# Substitutions in a minibinder against 8-oxo-dGTP diphosphatase

The target is a bacterial 8-oxo-dGTP diphosphatase.

Target sequence: MAAGCIPAEGADTPATGLASDPTPSPARRIAVVAGILWDGERFLAVERPEGKPQAGFWEFPGGKIEPGEAPADALTRELREELGVTPVQATFWRTVRHDYPHLSVELHFFHVTGFTGTVTALEGHRFAWLTWDEAMRLPFLEADLPLVADLRDGPGTGQGTGQGQDTDG

Starting binder sequence: SPFLDPEAAEFFRKLLEKPIDPEMRRDIRRFLAIRRAAIEAGLMTPEAEREMERLLDRIFEDHVDFVFGPGKSR

Structure prediction before any mutation:
């Protein structure tokens, strides 16, 4: 339905043609990668620093995937930048999509069961190695809560050393 | 067009009911005000359109940071 954008006149620059039309501004797309690093039954989370929205909430390390960058390469770059580690055994876990009007966000999560380097807070974020029970008691970002809940059973069987167990599962 | 889409406008109005950052709140309010004025006047100037595009980009980035927390990356 045309949105009553009838007059196509201006003394100056015509401002017609934008009224109500669903112009082909394509939905903005943002792709993100995140890594869940495992050490035994514990996984790594980082706390959002002061000065950021939701300071004090917990999240997984990661960041935006750059144009033309494969998700696994983005994972490696982000983990090096944030924690000083290089993943050597990483398994894609899942993609989570959230669609909003004119915005689509796609998150690529990886289990990282092997890495080199020593976890270091290179960006000053506090981090913690958490059991599942500890993580469920921390204020994780709301969007991450279903993922944290799903980590109860670990990263899955058969993919790496030391992690092939069912938690009851 | 996201500028006049009533679904997008409603989504933004609902965001104002949440404890979002003051800067994000200001951007949403300005976006909606320019949109309302354009609808009432039946026209959108190029300057208003450019400002709304800028606001929309910031709102979406702030929304992603608010909900998903990936900071950013280069």
């Amino acid at each position: 339905m045309a949105a009553g954008c009838i007059p196509a006149e201006g003394a100056d620059t015509p401002a017609t043609g934008l009224a109500s039309d669903p112009t082909p501004s394509p939905a903005r797309r943002i792709a993100v990668v995140a890594g869940i690093l495992w050490d035994g039954e514990r996984f790594l989370a980082v706390e959002r620093p002061e000065g950021k929205p939701q300071a004090g909430f917990w999240e997984f390390p990661g960041g935006k995937i750059e144009p033309g960058e494969a998700p696994a390469d983005a994972l490696t770059r982000e983990l090096r930048e944030e924690l000083g580690v290089t993943p050597v055994q990483a398994t894609f876990w899942r993609t989570v999509r959230h669609d909003y009007p004119h915005l689509s966000v796609e998150l690529h999560f990886f289990h990282v069961t092997g890495f080199t380097g020593t976890v270091t807070a290179l960006e000053g974020h506090r981090f913690a190695w958490l059991t599942w029970d500890e993580a469920m008691r921390l204020p994780f970002l709301e969007a991450d809560l279903p993922l944290v809940a799903d980590l109860r059973d670990g990263p899955g069987t058969g993919q790496g050393t030391g992690q092939g167990q069912d938690t009851d599962g | 067009s996201p500028f006049l889409d009533p679904e997008a406008a409603e989504f933004f109005r609902k965001l104002l009911e949440k404890p979002i950052d003051p800067e994000m709140r200001r951007d949403i309010r300005r976006f909606l005000a320019i949109r309302r004025a354009a609808i009432e006047a039946g026209l959108m100037t190029p300057e208003a359109e450019r400002e709304m595009e800028r606001l929309l980009d910031r709102i979406f980035e702030d929304h992603v940071d608010f909900v998903f927390g990936p900071g950013k990356s280069r």

Every structure and outcome here is a computed prediction, not a laboratory measurement.

## Step 1: E to M at position 7 and D to I at position 65

In the starting binder, E7 in helix 1 rests against target P101, and D65 in helix 3 has a backbone hydrogen bond with target R48. Once both substitutions are made, the predicted interaction is severely undermined. The binder cannot be placed reliably, and either change could be responsible. The starting design stays.

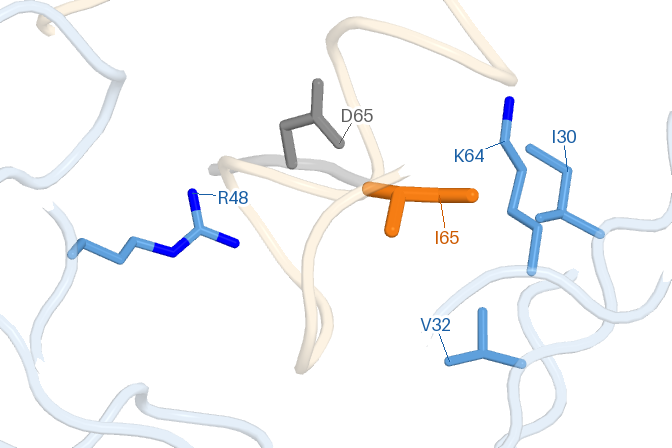
D to I at position 65 near target I30, V32, R48 and K64, with the old side chain gray, the new one orange and target residues blue. Here and below, any dashes link polar atoms that lie close in one sampled model; the discussion ignores those that don't recur across predictions.

## Step 2: E to A at position 7 and M to F at position 44

Binder E7 touches target P101, while the binder's loop residue M44 lies against target L18. I'd call this pair a heavy loser for predicted binding. Again, no dependable binding geometry emerges. Both pairs so far remove E7, which casts suspicion on that loss, but neither isolates it.

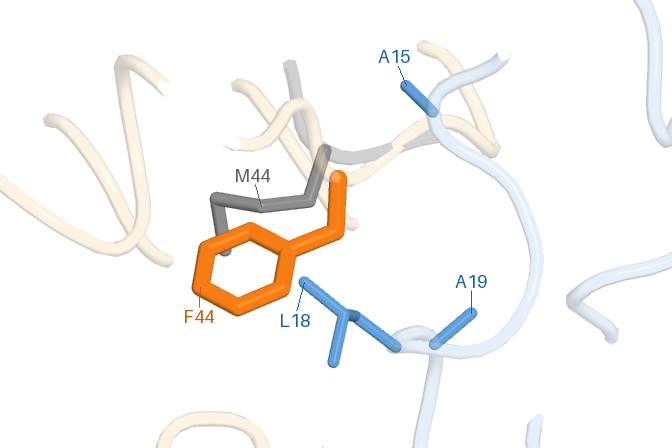
M to F at position 44, with the variant laid onto the earlier pose near target A15, L18 and A19.

## Step 3: D to T at position 21

D21, in a binder loop, contacts target P53. The substitution is evaluated for its predicted effect on binding, and the call is neutral, so it is not kept. The binder shifts, but T21 still meets P53, suggesting that this contact needs no negative charge.

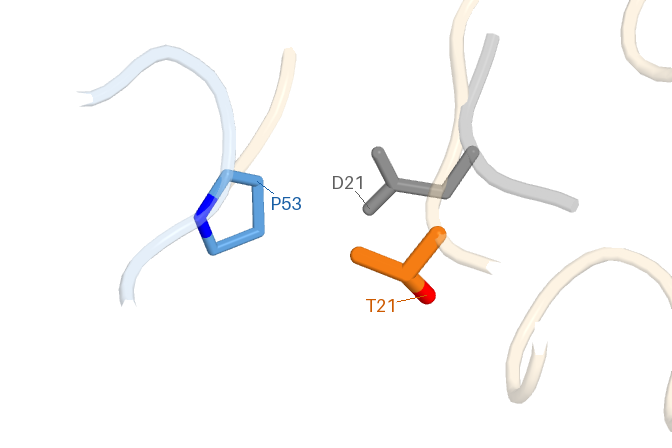
D to T at position 21, beside target P53.

## Step 4: D to A at position 5

The binder's loop residue D5 lies against target H102 and hydrogen bonds to it. With alanine here, the modelled interaction is strongly disfavored, and the binder's placement becomes uncertain. A methyl side chain cannot hydrogen bond, so the likely cost is a polar anchor on the histidine.

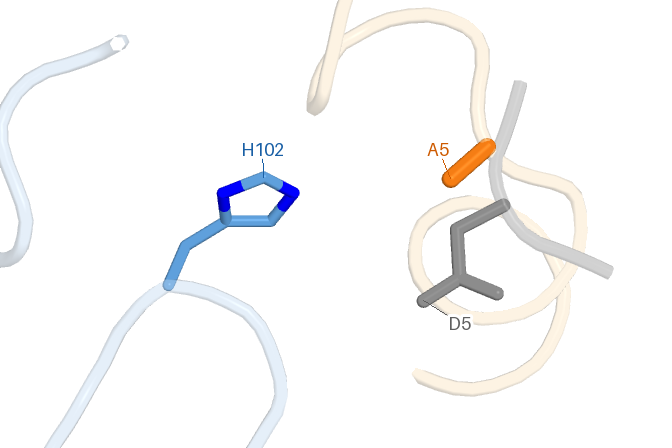
D to A at position 5, beside target H102.

## Step 5: F to Q at position 68

F68, in binder helix 3, nestles among target H98, V105, L107 and A143. Once glutamine replaces it, the predicted interaction is greatly weakened, and no trustworthy arrangement remains. This largely nonpolar patch probably needs a broad hydrophobic surface, which a flexible amide cannot supply.

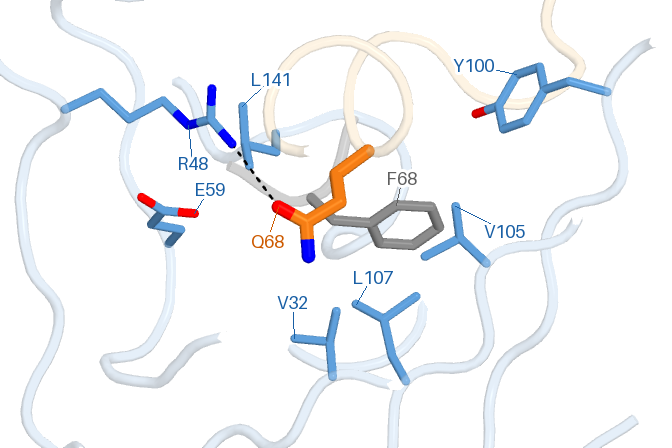
F to Q at position 68, among target residues including Y100, V105, L107 and L141.

## Step 6: A to G at position 8

A8, in binder helix 1, only grazes target P101 and H102. I'd call glycine here a loser for predicted binding, so the starting design remains the best design so far. The variant has no reliable placement. Glycine removes the methyl group and tends to loosen helices, and either effect could contribute.

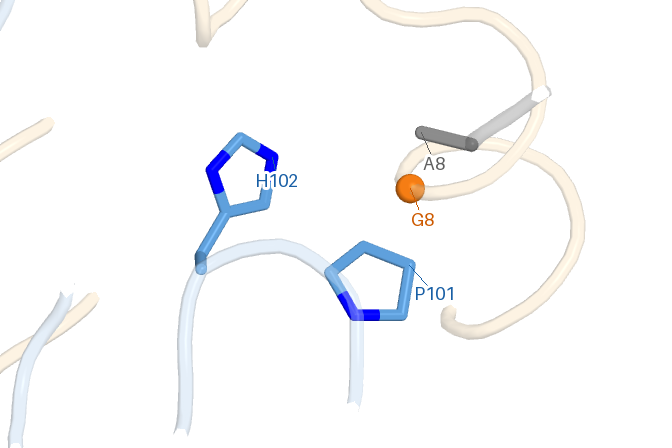
A to G at position 8, beside target P101 and H102.

## Step 7: L to V at position 43 and P to G at position 70

Both residues sit in binder loops, L43 against target A15 and P70 against target V32. The call on predicted binding is strongly favorable, and the variant with both substitutions becomes the best design so far.

The binder shifts. Its V43 has no consistent target contact, G70 makes a backbone hydrogen bond to target E59, and E61 now packs against its salt-bridge partner, target K64. Glycine offers flexibility and a backbone NH that proline lacks, which may permit the new fit. Still, neither substitution is tested alone, so the credit belongs to the pair.

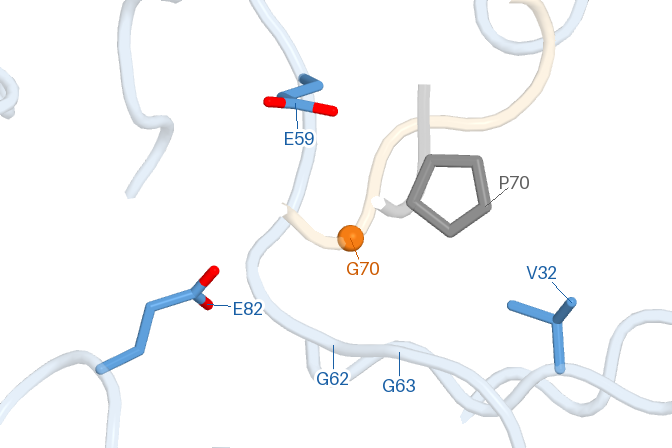
P to G at position 70, near target V32, E59, G62, G63 and E82.

## Step 8: V to E at position 67

V67, in binder helix 3, brushes target Y100, L141 and A143. With glutamate here, the computed interaction is strongly favored, and the substitution is carried forward. E67 only skims target L141 and A143, so the contacts do not explain the gain. A loosely contacting position may simply suit a well-solvated side chain.

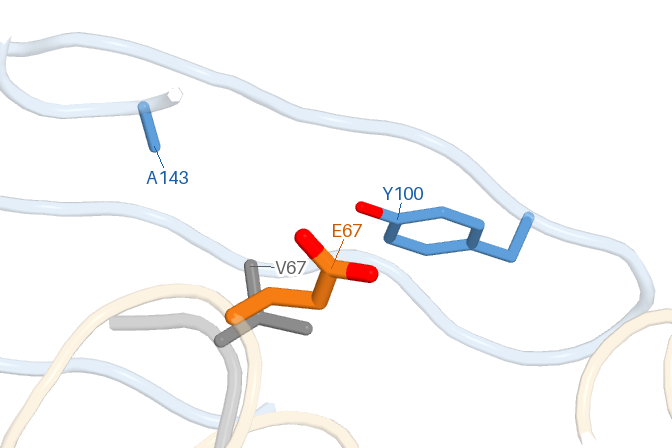
V to E at position 67, near target Y100 and A143.

## Step 9: A to L at position 8

Binder A8 has just a glancing contact with target P101 and H102. Once leucine takes its place, the predicted interaction is strengthened, and L8 joins the best design so far. It settles against both target residues. Leucine ranks above alanine, and alanine earlier ranks above glycine, which suggests a gap that a longer nonpolar side chain can fill.

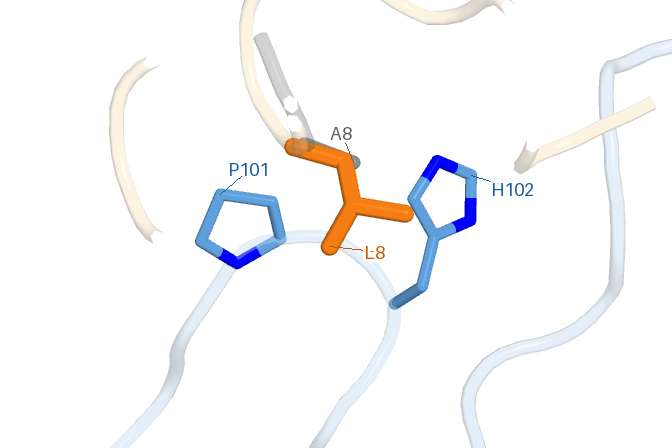
A to L at position 8, beside target P101 and H102.

## Step 10: F to W at position 66

F66, in binder helix 3, lies against target P53 and Q54 and has backbone hydrogen bonds with target R48 and Q54. I'd call tryptophan a loser for modelled binding, and F66 stays. W66 keeps all these contacts, so they do not account for the loss. The binder does shift, perhaps to accommodate the larger ring.

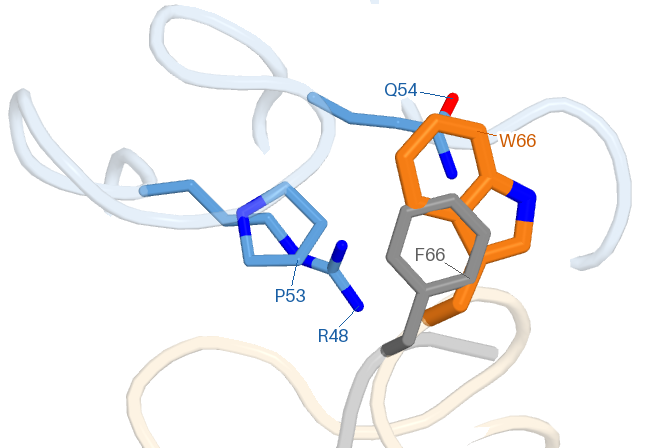
F to W at position 66, near target R48, P53 and Q54.

## Step 11: F to E at position 11 and I to T at position 20

F11, in binder helix 1, presses against target Y100 and P101, while the binder's loop residue I20 has no lasting target contact. The call on predicted binding is strongly unfavorable, and the pair is dropped.

Binder E11 retains P101 but loses Y100, and T20 gains no regular partner. Trading aromatic packing for a charge is a plausible cause, although an effect of T20 on the binder's own fold cannot be excluded.

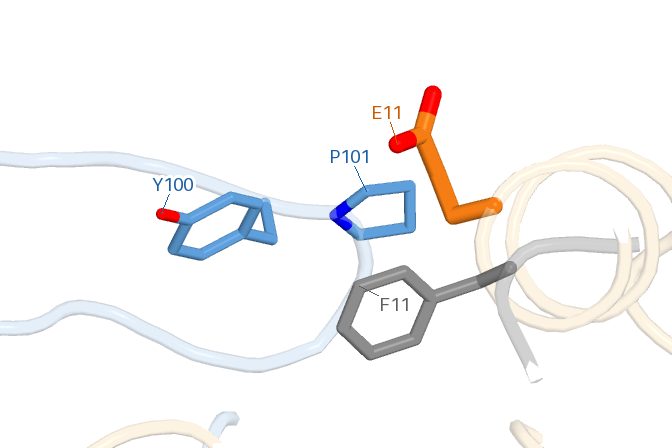
F to E at position 11, beside target Y100 and P101.

## Step 12: E to Y at position 67

Binder E67 lightly touches target L141 and A143. With tyrosine here, the predicted interaction is strongly disfavored, so glutamate stays. Y67 brushes target Q54, L141, E142 and A143 without engaging any firmly. Since both valine and tyrosine fall far below glutamate, charge or solvation may matter more here than nonpolar surface.

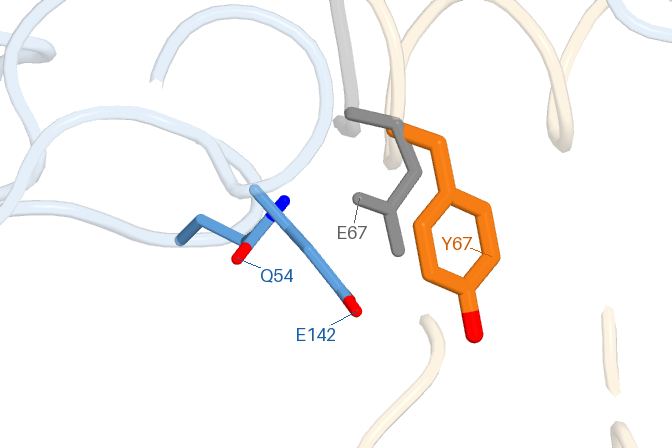
E to Y at position 67, near target Q54 and E142.

## Step 13: E to K at position 53

E53, in binder helix 3, just reaches target R28. Once its charge is reversed, the predicted interaction is about the same as in the best design so far, which stands. K53 has no persistent target contact, while binder R13 and R35 gain salt bridges with target D12. Position 53 seems peripheral, and extra salt bridges need not improve a design.

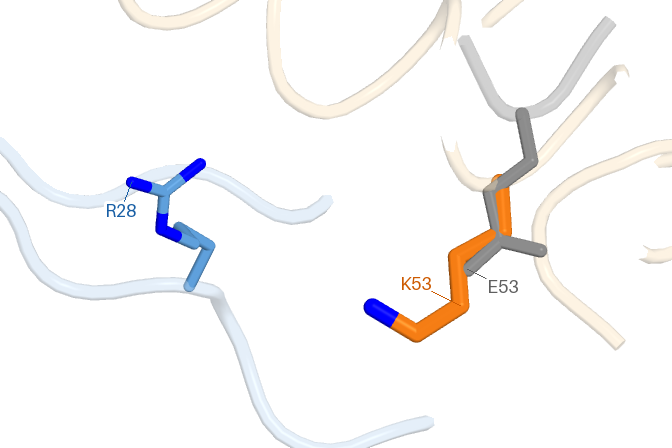
E to K at position 53, near target R28.

## Step 14: F to L at position 60

F60, in binder helix 3, sits against target R28, H102 and L103. I'd call leucine a heavy loser for predicted binding, and F60 is retained. L60 keeps R28 and L103 but no longer reaches H102. Hydrophobicity alone appears insufficient, and the ring's reach and flat face probably matter.

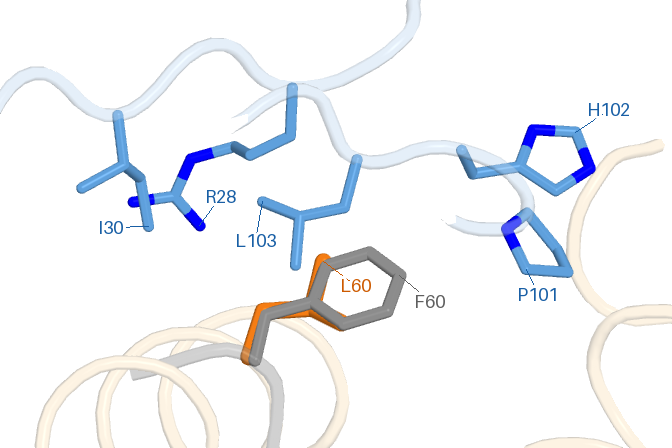
F to L at position 60, among target R28, I30, P101, H102 and L103.

## Step 15: F to D at position 68

Binder F68 now contacts target H98, Y100, V105, L107 and A143. Aspartate is evaluated for its effect on modelled binding, and the call is strongly unfavorable, so F68 stays. As with glutamine, the binder cannot be positioned with confidence. Both results point to lost hydrophobic packing, and burying a charge would add a further cost.

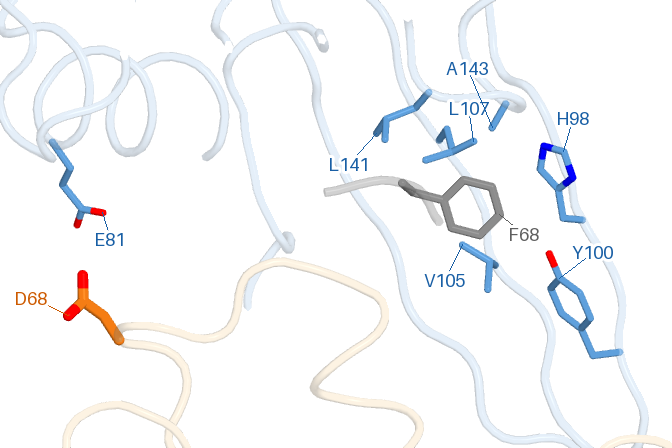
F to D at position 68, with the variant laid onto the earlier pose near target H98, Y100, V105, L107 and A143.

## Step 16: D to E at position 57

D57, in binder helix 3, forms a salt bridge with target R28. With glutamate here, the computed interaction is essentially unaffected, and the substitution is not kept. E57 preserves the bridge and also leans against R28. Either acid apparently reaches the arginine well enough.

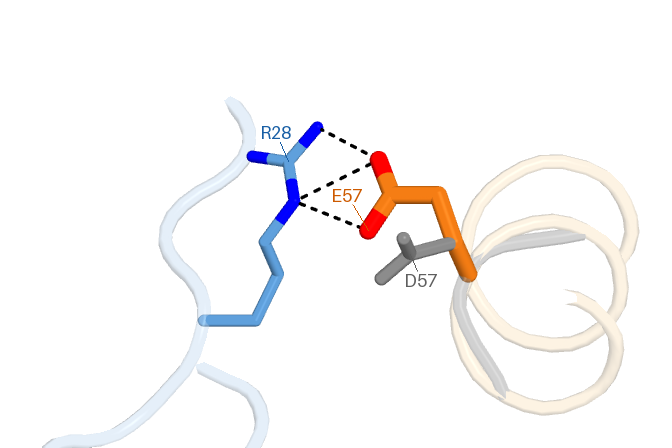
D to E at position 57 beside target R28, with the old binder laid onto the new pose.

## Step 17: H to F at position 63

H63, in binder helix 3, rests against target Y100 and hydrogen bonds to it. Once phenylalanine replaces it, the predicted interaction is roughly preserved, and H63 stays. F63 loses the hydrogen bond but contacts both target Y100 and L103, so added nonpolar packing may offset the loss.

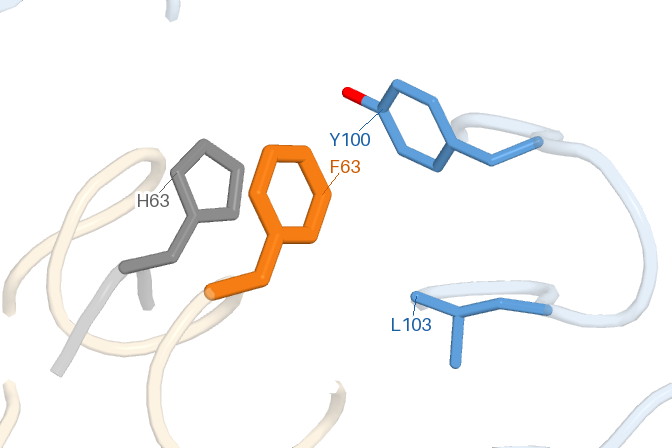
H to F at position 63, beside target Y100 and L103.

## Step 18: P to E at position 2

The binder's loop residue P2 touches target S25 and H102. I'd call glutamate neutral for predicted binding, and it is not carried forward. E2 keeps H102, loses S25 and forms a salt bridge with target R28, which binder L56 now also contacts. These gains and losses may roughly cancel.

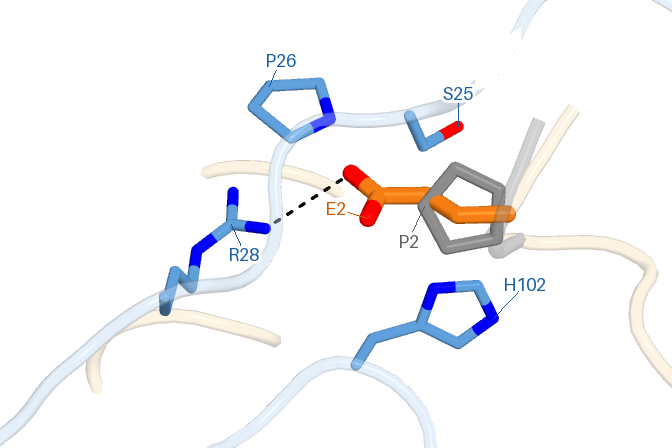
P to E at position 2 near target S25, P26, R28 and H102, with the old binder laid onto the new pose.

## The best design overall

The design from step 9 ranks best, with a confidently modelled interface and far better predicted binding than the start. It carries A to L at position 8, L to V at position 43, V to E at position 67 and P to G at position 70.

Final binder sequence: SPFLDPELAEFFRKLLEKPIDPEMRRDIRRFLAIRRAAIEAGVMTPEAEREMERLLDRIFEDHVDFEFGGGKSR

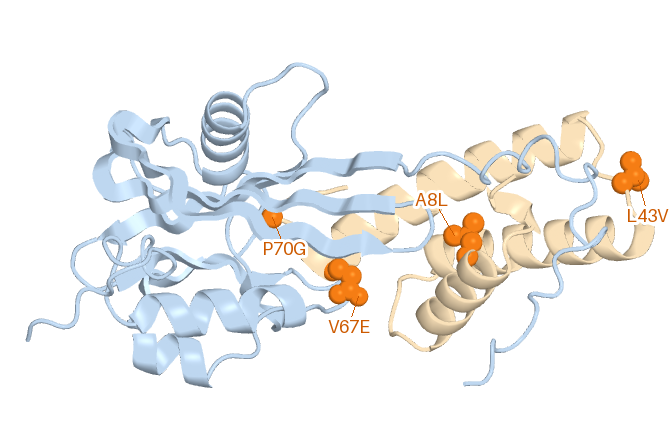
The whole final complex, with the target pale blue, the binder pale orange and side chains that differ from the start as orange spheres.

## What this target wants from a binder

The predictions favor well-fitted phenylalanines along binder helix 3. F68 occupies the target patch around H98, Y100, V105, L107 and A143, F60 spans target R28, H102 and L103, and F66 meets target P53 and Q54. Binder position 63 accepts histidine or phenylalanine against target Y100. Acids on this helix complement the target's basic residues, with D57 or E57 pairing with target R28, and E61 and D65 with target K64. Glutamate is strongly preferred at binder position 67, though its contacts do not reveal why.

Around target Y100, P101 and H102, the predictions favor a hydrogen-bonding aspartate at binder position 5, leucine at 8 and probably an aromatic ring at 11. Binder V43 and G70 are favored as a pair, with G70 making a backbone hydrogen bond to target E59. Binder positions 2, 21 and 53 tolerate the substitutions tried.

The predictions argue against polar or charged replacements at binder position 68, a smaller side chain at 60, a larger ring at 66, valine or tyrosine at 67, alanine at 5 and glycine at 8. Changes to binder E7, M44 and D65 also call for caution, although that evidence comes only from paired substitutions.